A binder for this site had to cover a largely hydrophobic surface, spread over helices and strands, while accommodating the charged side chains scattered around it. The target was a Clp ATPase C-terminal domain-containing protein from Alphaproteobacteria, and the starting design was a 73-residue minibinder with three helices.

Target sequence: MFEMEGVKLRFQEEALHAIAKRAIQRKTGARGLRSILEGILLETMFELPTLTGVQEVVITADVVDGKARPLYTYSDKAEAKSAS

Starting binder sequence: NNSEEEEAIIEEFVKGFKEQGVVGKMEEIFQLFIRGGSSKEIRRRIERLLDELDEALEKIFRRVEEELKKKKQ

The two are predicted to dock like this:
Amino acid sequence: MFEMEGVKLRFQEEALHAIAKRAIQRKTGARGLRSILEGILLETMFELPTLTGVQEVVITADVVDGKARPLYTYSDKAEAKSAS
Amino acid sequence: NNSEEEEAIIEEFVKGFKEQGVVGKMEEIFQLFIRGGSSKEIRRRIERLLDELDEALEKIFRRVEEELKKKKQ
């Protein structure tokens, strides 16, 4: 029996820098930054159920800038339990 | 020069982001959502984590604003 659990969320260093730039340049404030982070979470939550075998969700700088969707890494070989 | 000052402030922001555990808090919220956000207990925990995230972000912004004031002289 398999359940999808433990999918990790990771930010690339470049993504953290992009977040900082947005906060500094346009007076995003804590509320604006939270909105960016919530947007990333929501987008990921809508995509993830359509994917199989995802191990990590990686946030890139392009995701922060709204130019790309998160990267998904997959386990090389999901160990399917034998039905024996 | 502005480029060097901007990079230093960006690094201070990133440092605060890591020190406050913002990514860890986001991951925990993410995990709670994907496990089943319909439970009343899970929903309450998510709301608490969101409050903690707000506090962390406010601390980071205050520190960054202080560093920006120091740079403006």
């Amino acid at each position: 029996m398999f359940e999808m659990e433990g999918v990790k969320l990771r930010f690339q260093e470049e993504a953290l820098h992009a977040i900082a730039k947005r906060a500094i340049q346009r007076k995003t404030g804590a509320r604006g930054l939270r909105s960016i982070l919530e947007g990333i979470l929501l987008e990921t939550m809508f995509e993830l159920p359509t994917l199989t075998g995802v191990q990590e969700v990686v946030i890139t700088a392009d995701v922060v800038d709204g130019k790309a969707r998160p990267l998904y890494t997959y386990s090389d070989k999901a160990e399917a339990k034998s039905a024996s | 020069n502005n480029s060097e000052e901007e990079e230093a402030i960006i690094e201070e922001f990133v440092k605060g982001f890591k020190e406050q555990g913002v990514v860890g808090k986001m991951e925990e919220i993410f995990q709670l959502f994907i496990r089943g956000g319909s439970s009343k207990e899970i929903r309450r925990r998510i709301e608490r984590l969101l409050d903690e995230l707000d506090e962390a972000l406010e601390k980071i912004f205050r520190r960054v604003e202080e560093e920006l004031k120091k740079k403006k002289q």

All structures and changes in binding described here were computed, and none was checked by experiment. Each variant was built on and compared with the template, meaning the best design so far.

Introducing isoleucine 10 to glutamate, valine 14 to serine and phenylalanine 61 to asparagine into the binder brought a predicted decline in binding. Glu10 formed a salt bridge with target Lys21 but gave up Ala20. Ser14 lost target Leu16 and only grazed His17, while Asn61 kept just Gly29 from a patch that had included Ala23, Ala30 and Leu33. The new charge pair probably could not repay the combined loss of nonpolar contact.

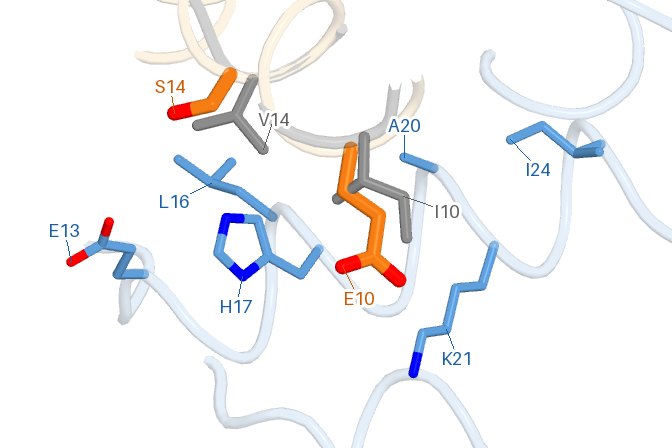
Isoleucine 10 to glutamate and valine 14 to serine near target Leu16, His17, Ala20 and Lys21, with old side chains gray, new ones orange and target residues blue. Here and below, any dashes link polar atoms that lie close in one sampled model; only those that persist from model to model count as bonds in the text.

The glutamate 5 to arginine variant behaved in the model as a binder equivalent to the template. Neither side chain made lasting contact with the target from this spot in helix 1, which likely explains why reversing the charge mattered so little.

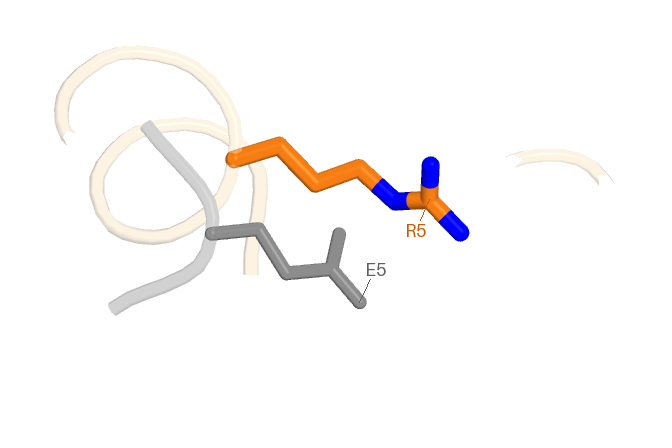
Glutamate 5 to arginine, with no target residue near enough to be drawn.

With valine 23 mutated to leucine in helix 2, the predicted interaction was undisturbed. The longer side chain retained target Phe11 and also reached Leu16. Elsewhere, binder Phe13 lost target Leu33 and binder Phe17 lost target Leu37, so contacts seemed to be redistributed without net benefit.

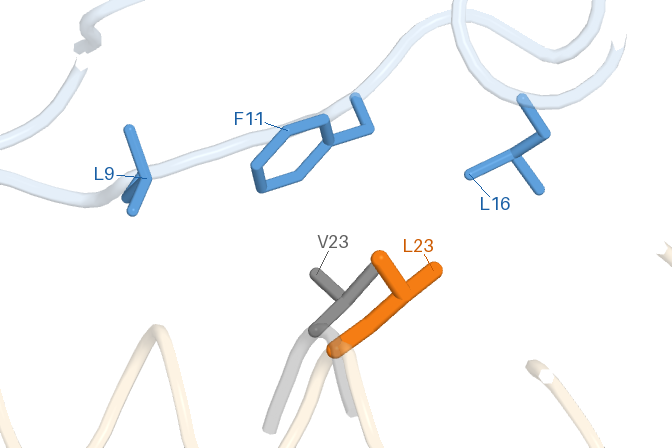
Valine 23 to leucine beside target Leu9, Phe11 and Leu16.

For the variant combining lysine 18 to methionine, glutamine 31 to isoleucine and aspartate 54 to threonine, the interface was predicted to bind no differently. Binder Lys18 and Asp54 had formed salt bridges with target Glu13 and Arg34, and Gln31 had hydrogen-bonded to the backbone of target Val7. All these links disappeared, although Thr54 made a hydrogen bond to Arg34. They apparently contributed little net stability, as is common when water competes for polar groups.

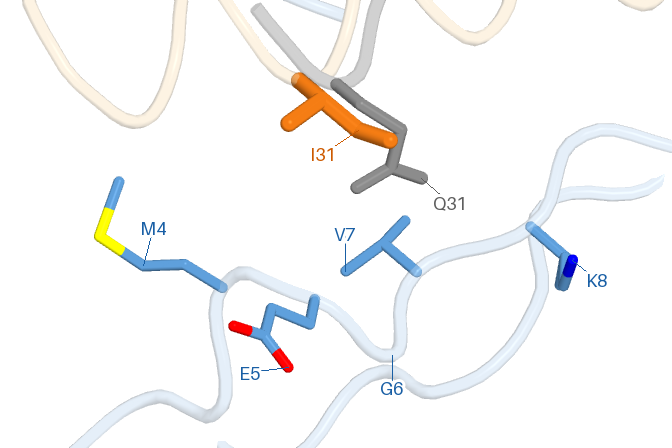
Glutamine 31 to isoleucine beside target Met4, Gly6, Val7 and Lys8.

Mutating phenylalanine 17 to proline, glutamine 31 to isoleucine and phenylalanine 33 to methionine lowered predicted binding. Phe17 had rested against target Leu16, Ile19 and Leu37, whereas Pro17 found no stable partner. The binder shifted, with Ile31 meeting target Phe2 and Met4, and residue 33 trading Met45 for Leu41. Ile31 had been tolerated in the previous variant, so suspicion fell mainly on the proline, which removed a large hydrophobic group and could distort helix 1.

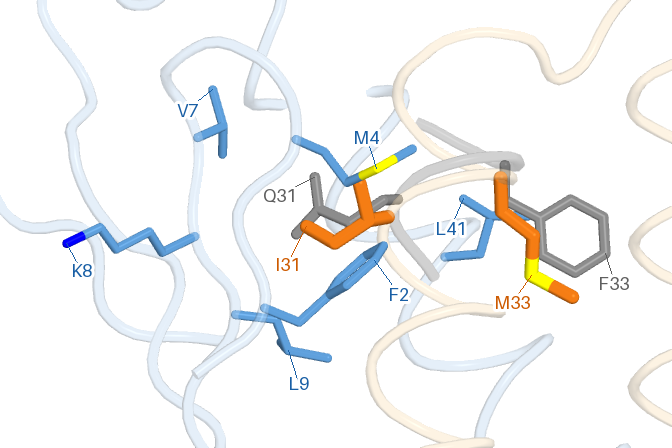
Glutamine 31 to isoleucine and phenylalanine 33 to methionine near target Phe2, Met4, Val7 and Leu41, with the old binder superimposed on the new pose.

The variant carrying phenylalanine 13 to glutamine, valine 14 to leucine and aspartate 54 to glutamate matched the template in predicted binding. Gln13 held on to target Ala20 but released Ala23 and Leu33. Leu14 preserved the contacts with target Leu16 and His17, and Glu54 kept the Arg34 salt bridge while reaching Ala30 and Arg31. In this company, at least, position 13 did not need an aromatic ring.

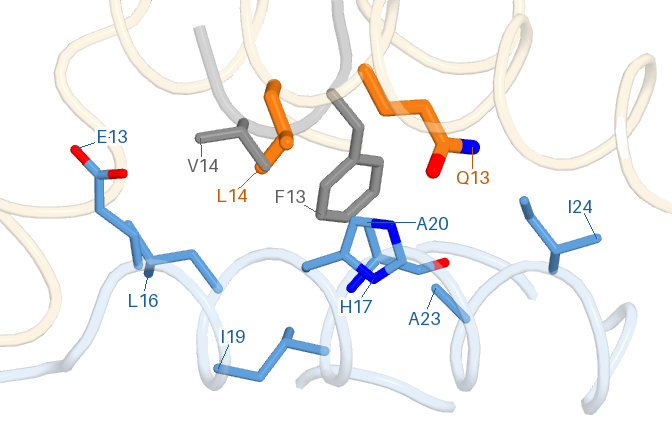
Phenylalanine 13 to glutamine and valine 14 to leucine facing target Leu16, His17, Ala20 and Ala23.

Following phenylalanine 13 to leucine, methionine 26 to proline and isoleucine 29 to phenylalanine, the predicted interaction was severely undermined. The binder could not be placed reliably, leaving no new contacts to interpret. Met26 had lain against target Phe11, Leu37 and Leu41, and proline there could both vacate that space and disrupt helix 2. This was a plausible cause, although the other mutations could have contributed.

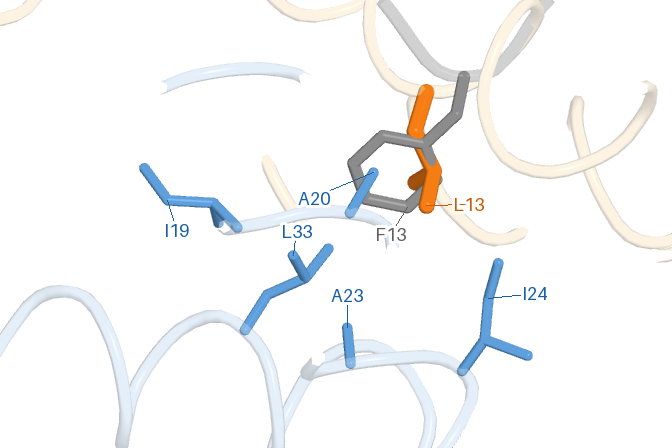
Phenylalanine 13 to leucine, shown with target Ala20, Ala23, Ile24 and Leu33.

For the variant with leucine 57 to methionine, glutamate 58 to tyrosine and phenylalanine 61 to methionine, all in helix 3, the interface was expected to bind about as well as before. Met57 retained target Leu33, Arg34 and Leu37, and Met61 retained Ala23, Gly29 and Ala30. Tyr58 merely brushed target Ala30, which the glutamate had contacted. Flexible methionines seemed able to cover much the same surface as the original hydrophobic residues.

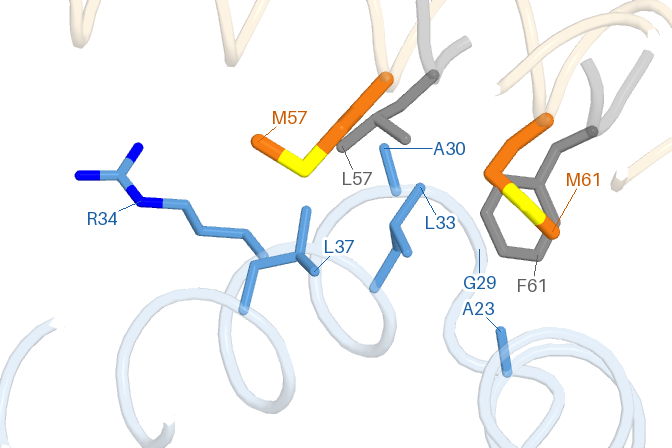
Leucine 57 to methionine and phenylalanine 61 to methionine against target Ala23, Ala30, Leu33, Arg34 and Leu37.

Introducing aspartate 54 to methionine, phenylalanine 61 to methionine and valine 64 to methionine produced no shift in computed binding. Met54 replaced the salt bridge to target Arg34 with nonpolar contact, and Met61 kept the ring's partners. Met64 reached target Ala20 and Ile24, where valine had made no regular contact. Binder Phe13, Val14 and Phe17 each lost a partner, however, perhaps offsetting the added coverage.

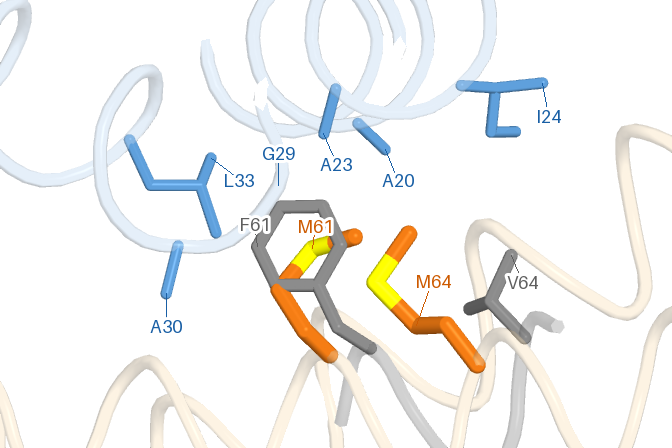
Phenylalanine 61 to methionine and valine 64 to methionine near target Ala20, Ala23, Ile24, Gly29 and Leu33.

The variant with glutamate 6 to leucine, methionine 26 to glutamate and glutamate 58 to tyrosine behaved in the model as a badly compromised binder, with no trustworthy bound arrangement. Glu6 had only skimmed target Lys21 and Gln25, and Tyr58 had been tolerated earlier. The likeliest explanation was therefore Glu26, which would bury a charge among target Phe11, Leu37 and Leu41.

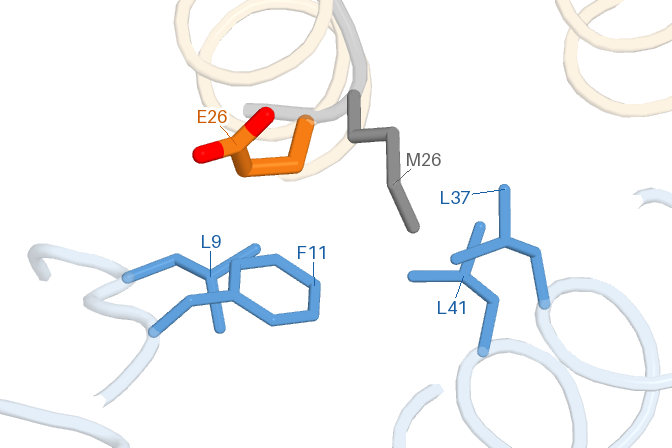
Methionine 26 to glutamate, shown with target Leu9, Phe11, Leu37 and Leu41.

With aspartate 54 mutated to asparagine, the modelled interaction was essentially unchanged. The neutral amide still touched target Arg34 but could not form a salt bridge, and binder Asp51 took over that role. A neighboring carboxylate may thus have compensated, though earlier variants also suggested that this charge was dispensable.

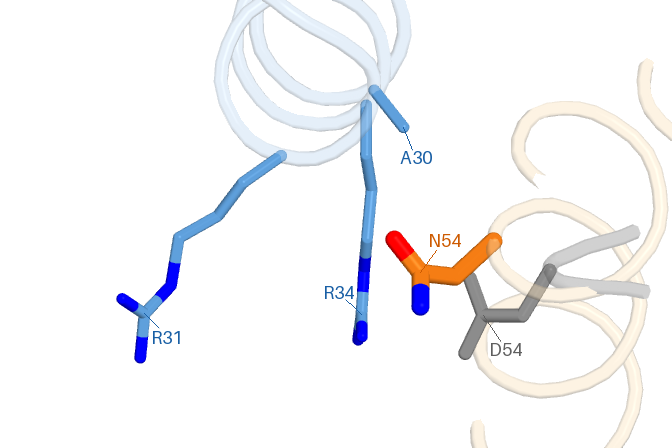
Aspartate 54 to asparagine beside target Ala30, Arg31 and Arg34.

For the phenylalanine 30 to leucine variant, the interface was predicted to bind better, and this design became the template. The ring in helix 2 had touched target Val7, Leu41, Thr44, Met45, Leu48 and Val57, of which leucine kept only Thr44, Met45 and Leu48. Meanwhile, binder Val23, Ile29 and Ile34 gained contacts with target Leu9, Leu41 and Met4, respectively. The smaller side chain may have let the whole helix settle more comfortably against the target.

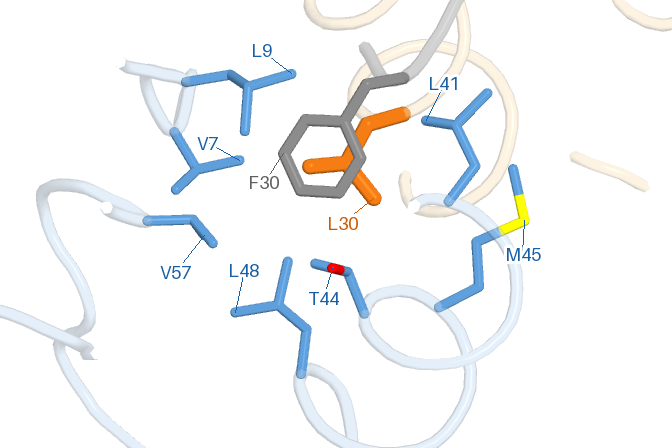
Phenylalanine 30 to leucine among target Val7, Leu41, Thr44, Met45, Leu48 and Val57.

Adding valine 23 to leucine, glutamate 27 to leucine and leucine 30 to isoleucine to this template brought a decline in predicted binding. Leu23 kept the valine's partners, but Leu27 lost the glutamate's contact with target Lys8 and its hydrogen bond to the Leu9 backbone. Ile30 exchanged target Leu48 for Leu41, and binder Gln31 lost its bond to the Val7 backbone. Since Leu23 had been neutral earlier, detachment from the target strand or the different branching of isoleucine seemed the more likely cause.

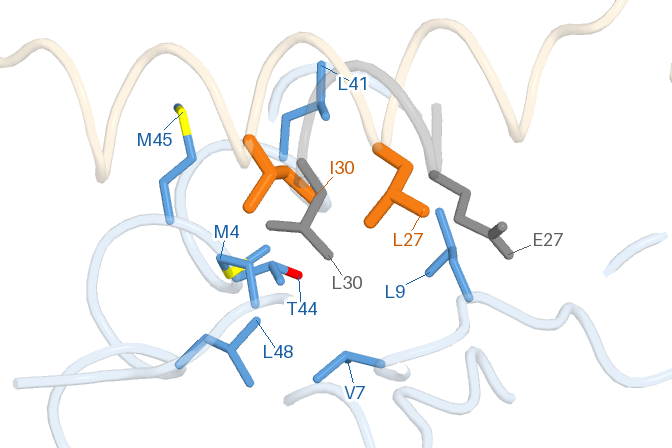
Leucine 30 to isoleucine and glutamate 27 to leucine near target Val7, Leu9, Leu41, Met45 and Leu48.

The leucine 50 to arginine variant behaved as the template's equal in the calculations. Leucine had leaned on target Arg34 from helix 3. The new arginine formed a salt bridge with target Glu38 but also brought its positive charge close to Arg34, so attraction and repulsion may have cancelled.

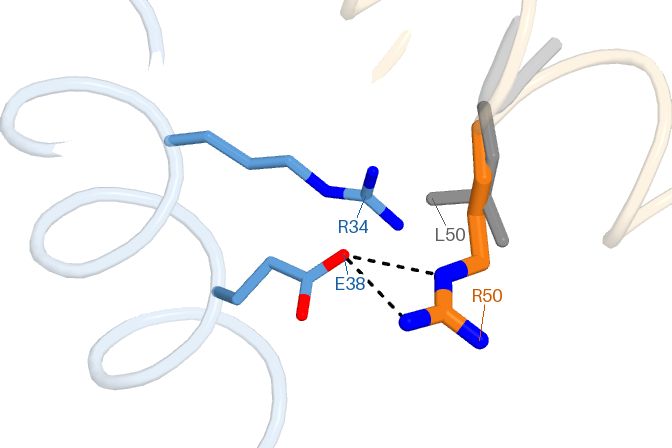
Leucine 50 to arginine near target Arg34 and Glu38.

After mutation of phenylalanine 61 to valine, the predicted interaction held steady. Valine remained against target Gly29 and Ala30 but could not reach Ala23 or Leu33. The ring's extra reach apparently added little, and the template kept its phenylalanine.

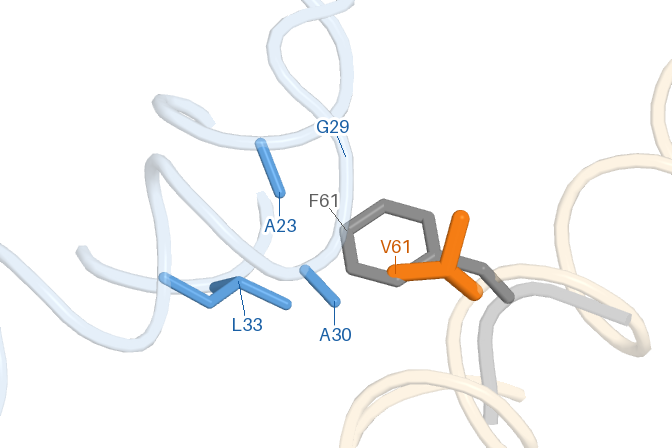
Phenylalanine 61 to valine beside target Ala23, Gly29, Ala30 and Leu33.

For the variant combining glutamate 11 to aspartate, valine 23 to proline and phenylalanine 61 to valine, the interface was predicted to bind better, and all three mutations were carried forward. Asp11 lost the glutamate's faint contact with target His17, Pro23 kept Phe11 but released Leu9, and Val61 again touched Gly29 and Ala30. These contacts did not explain the gain. Val61 alone had been neutral, which pointed to the other mutations or the combination. Proline may have suited position 23 because it lay near the start of helix 2, where a rigid backbone can help.

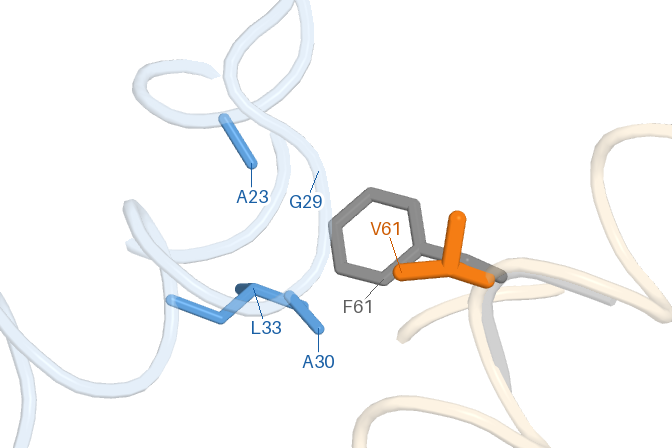
Phenylalanine 61 to valine, shown with target Ala23, Gly29, Ala30 and Leu33.

That variant was the best design overall, differing from the start at Asp11, Pro23, Leu30 and Val61. Its interface was modelled with confidence, and it was predicted to bind far better than the starting design.

Final binder sequence: NNSEEEEAIIDEFVKGFKEQGVPGKMEEILQLFIRGGSSKEIRRRIERLLDELDEALEKIVRRVEEELKKKKQ

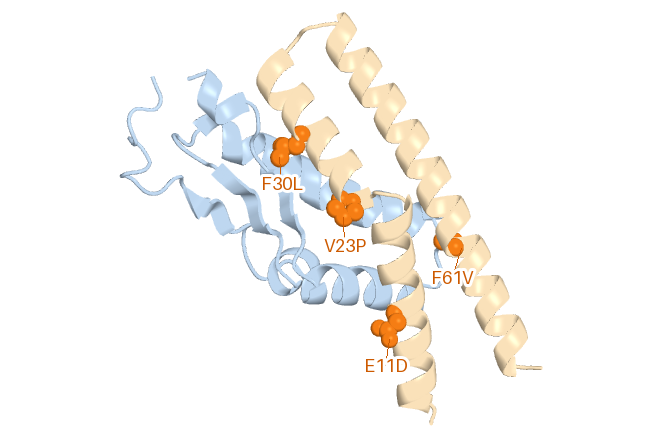
The final complex, with the target pale blue, the binder pale orange and side chains that differ from the start as orange spheres.

Taken together, the predictions favored a well-fitted hydrophobic core over sheer bulk. The clearest preference was for leucine over phenylalanine at binder position 30, against target Thr44, Met45 and Leu48. The favored design also kept Met26 against target Phe11, Leu37 and Leu41, and Phe17 against target Leu16 and Ile19. Nonpolar residues at binder positions 10, 14, 57 and 61 covered the target helices, with valine sufficient at 61. Binder Glu27, bonded to the backbone of the target strand, appeared worth keeping, and Pro23 fitted beside target Phe11.

The salt bridges to target Glu13 and Arg34 were replaceable, and new ones came with no predicted gain. The changes to avoid, each inferred from variants with several mutations, were proline at binder position 17 or 26, a buried charge at 26, polar residues at 10, 14 and 61 together, and leucine at 27 paired with isoleucine at 30.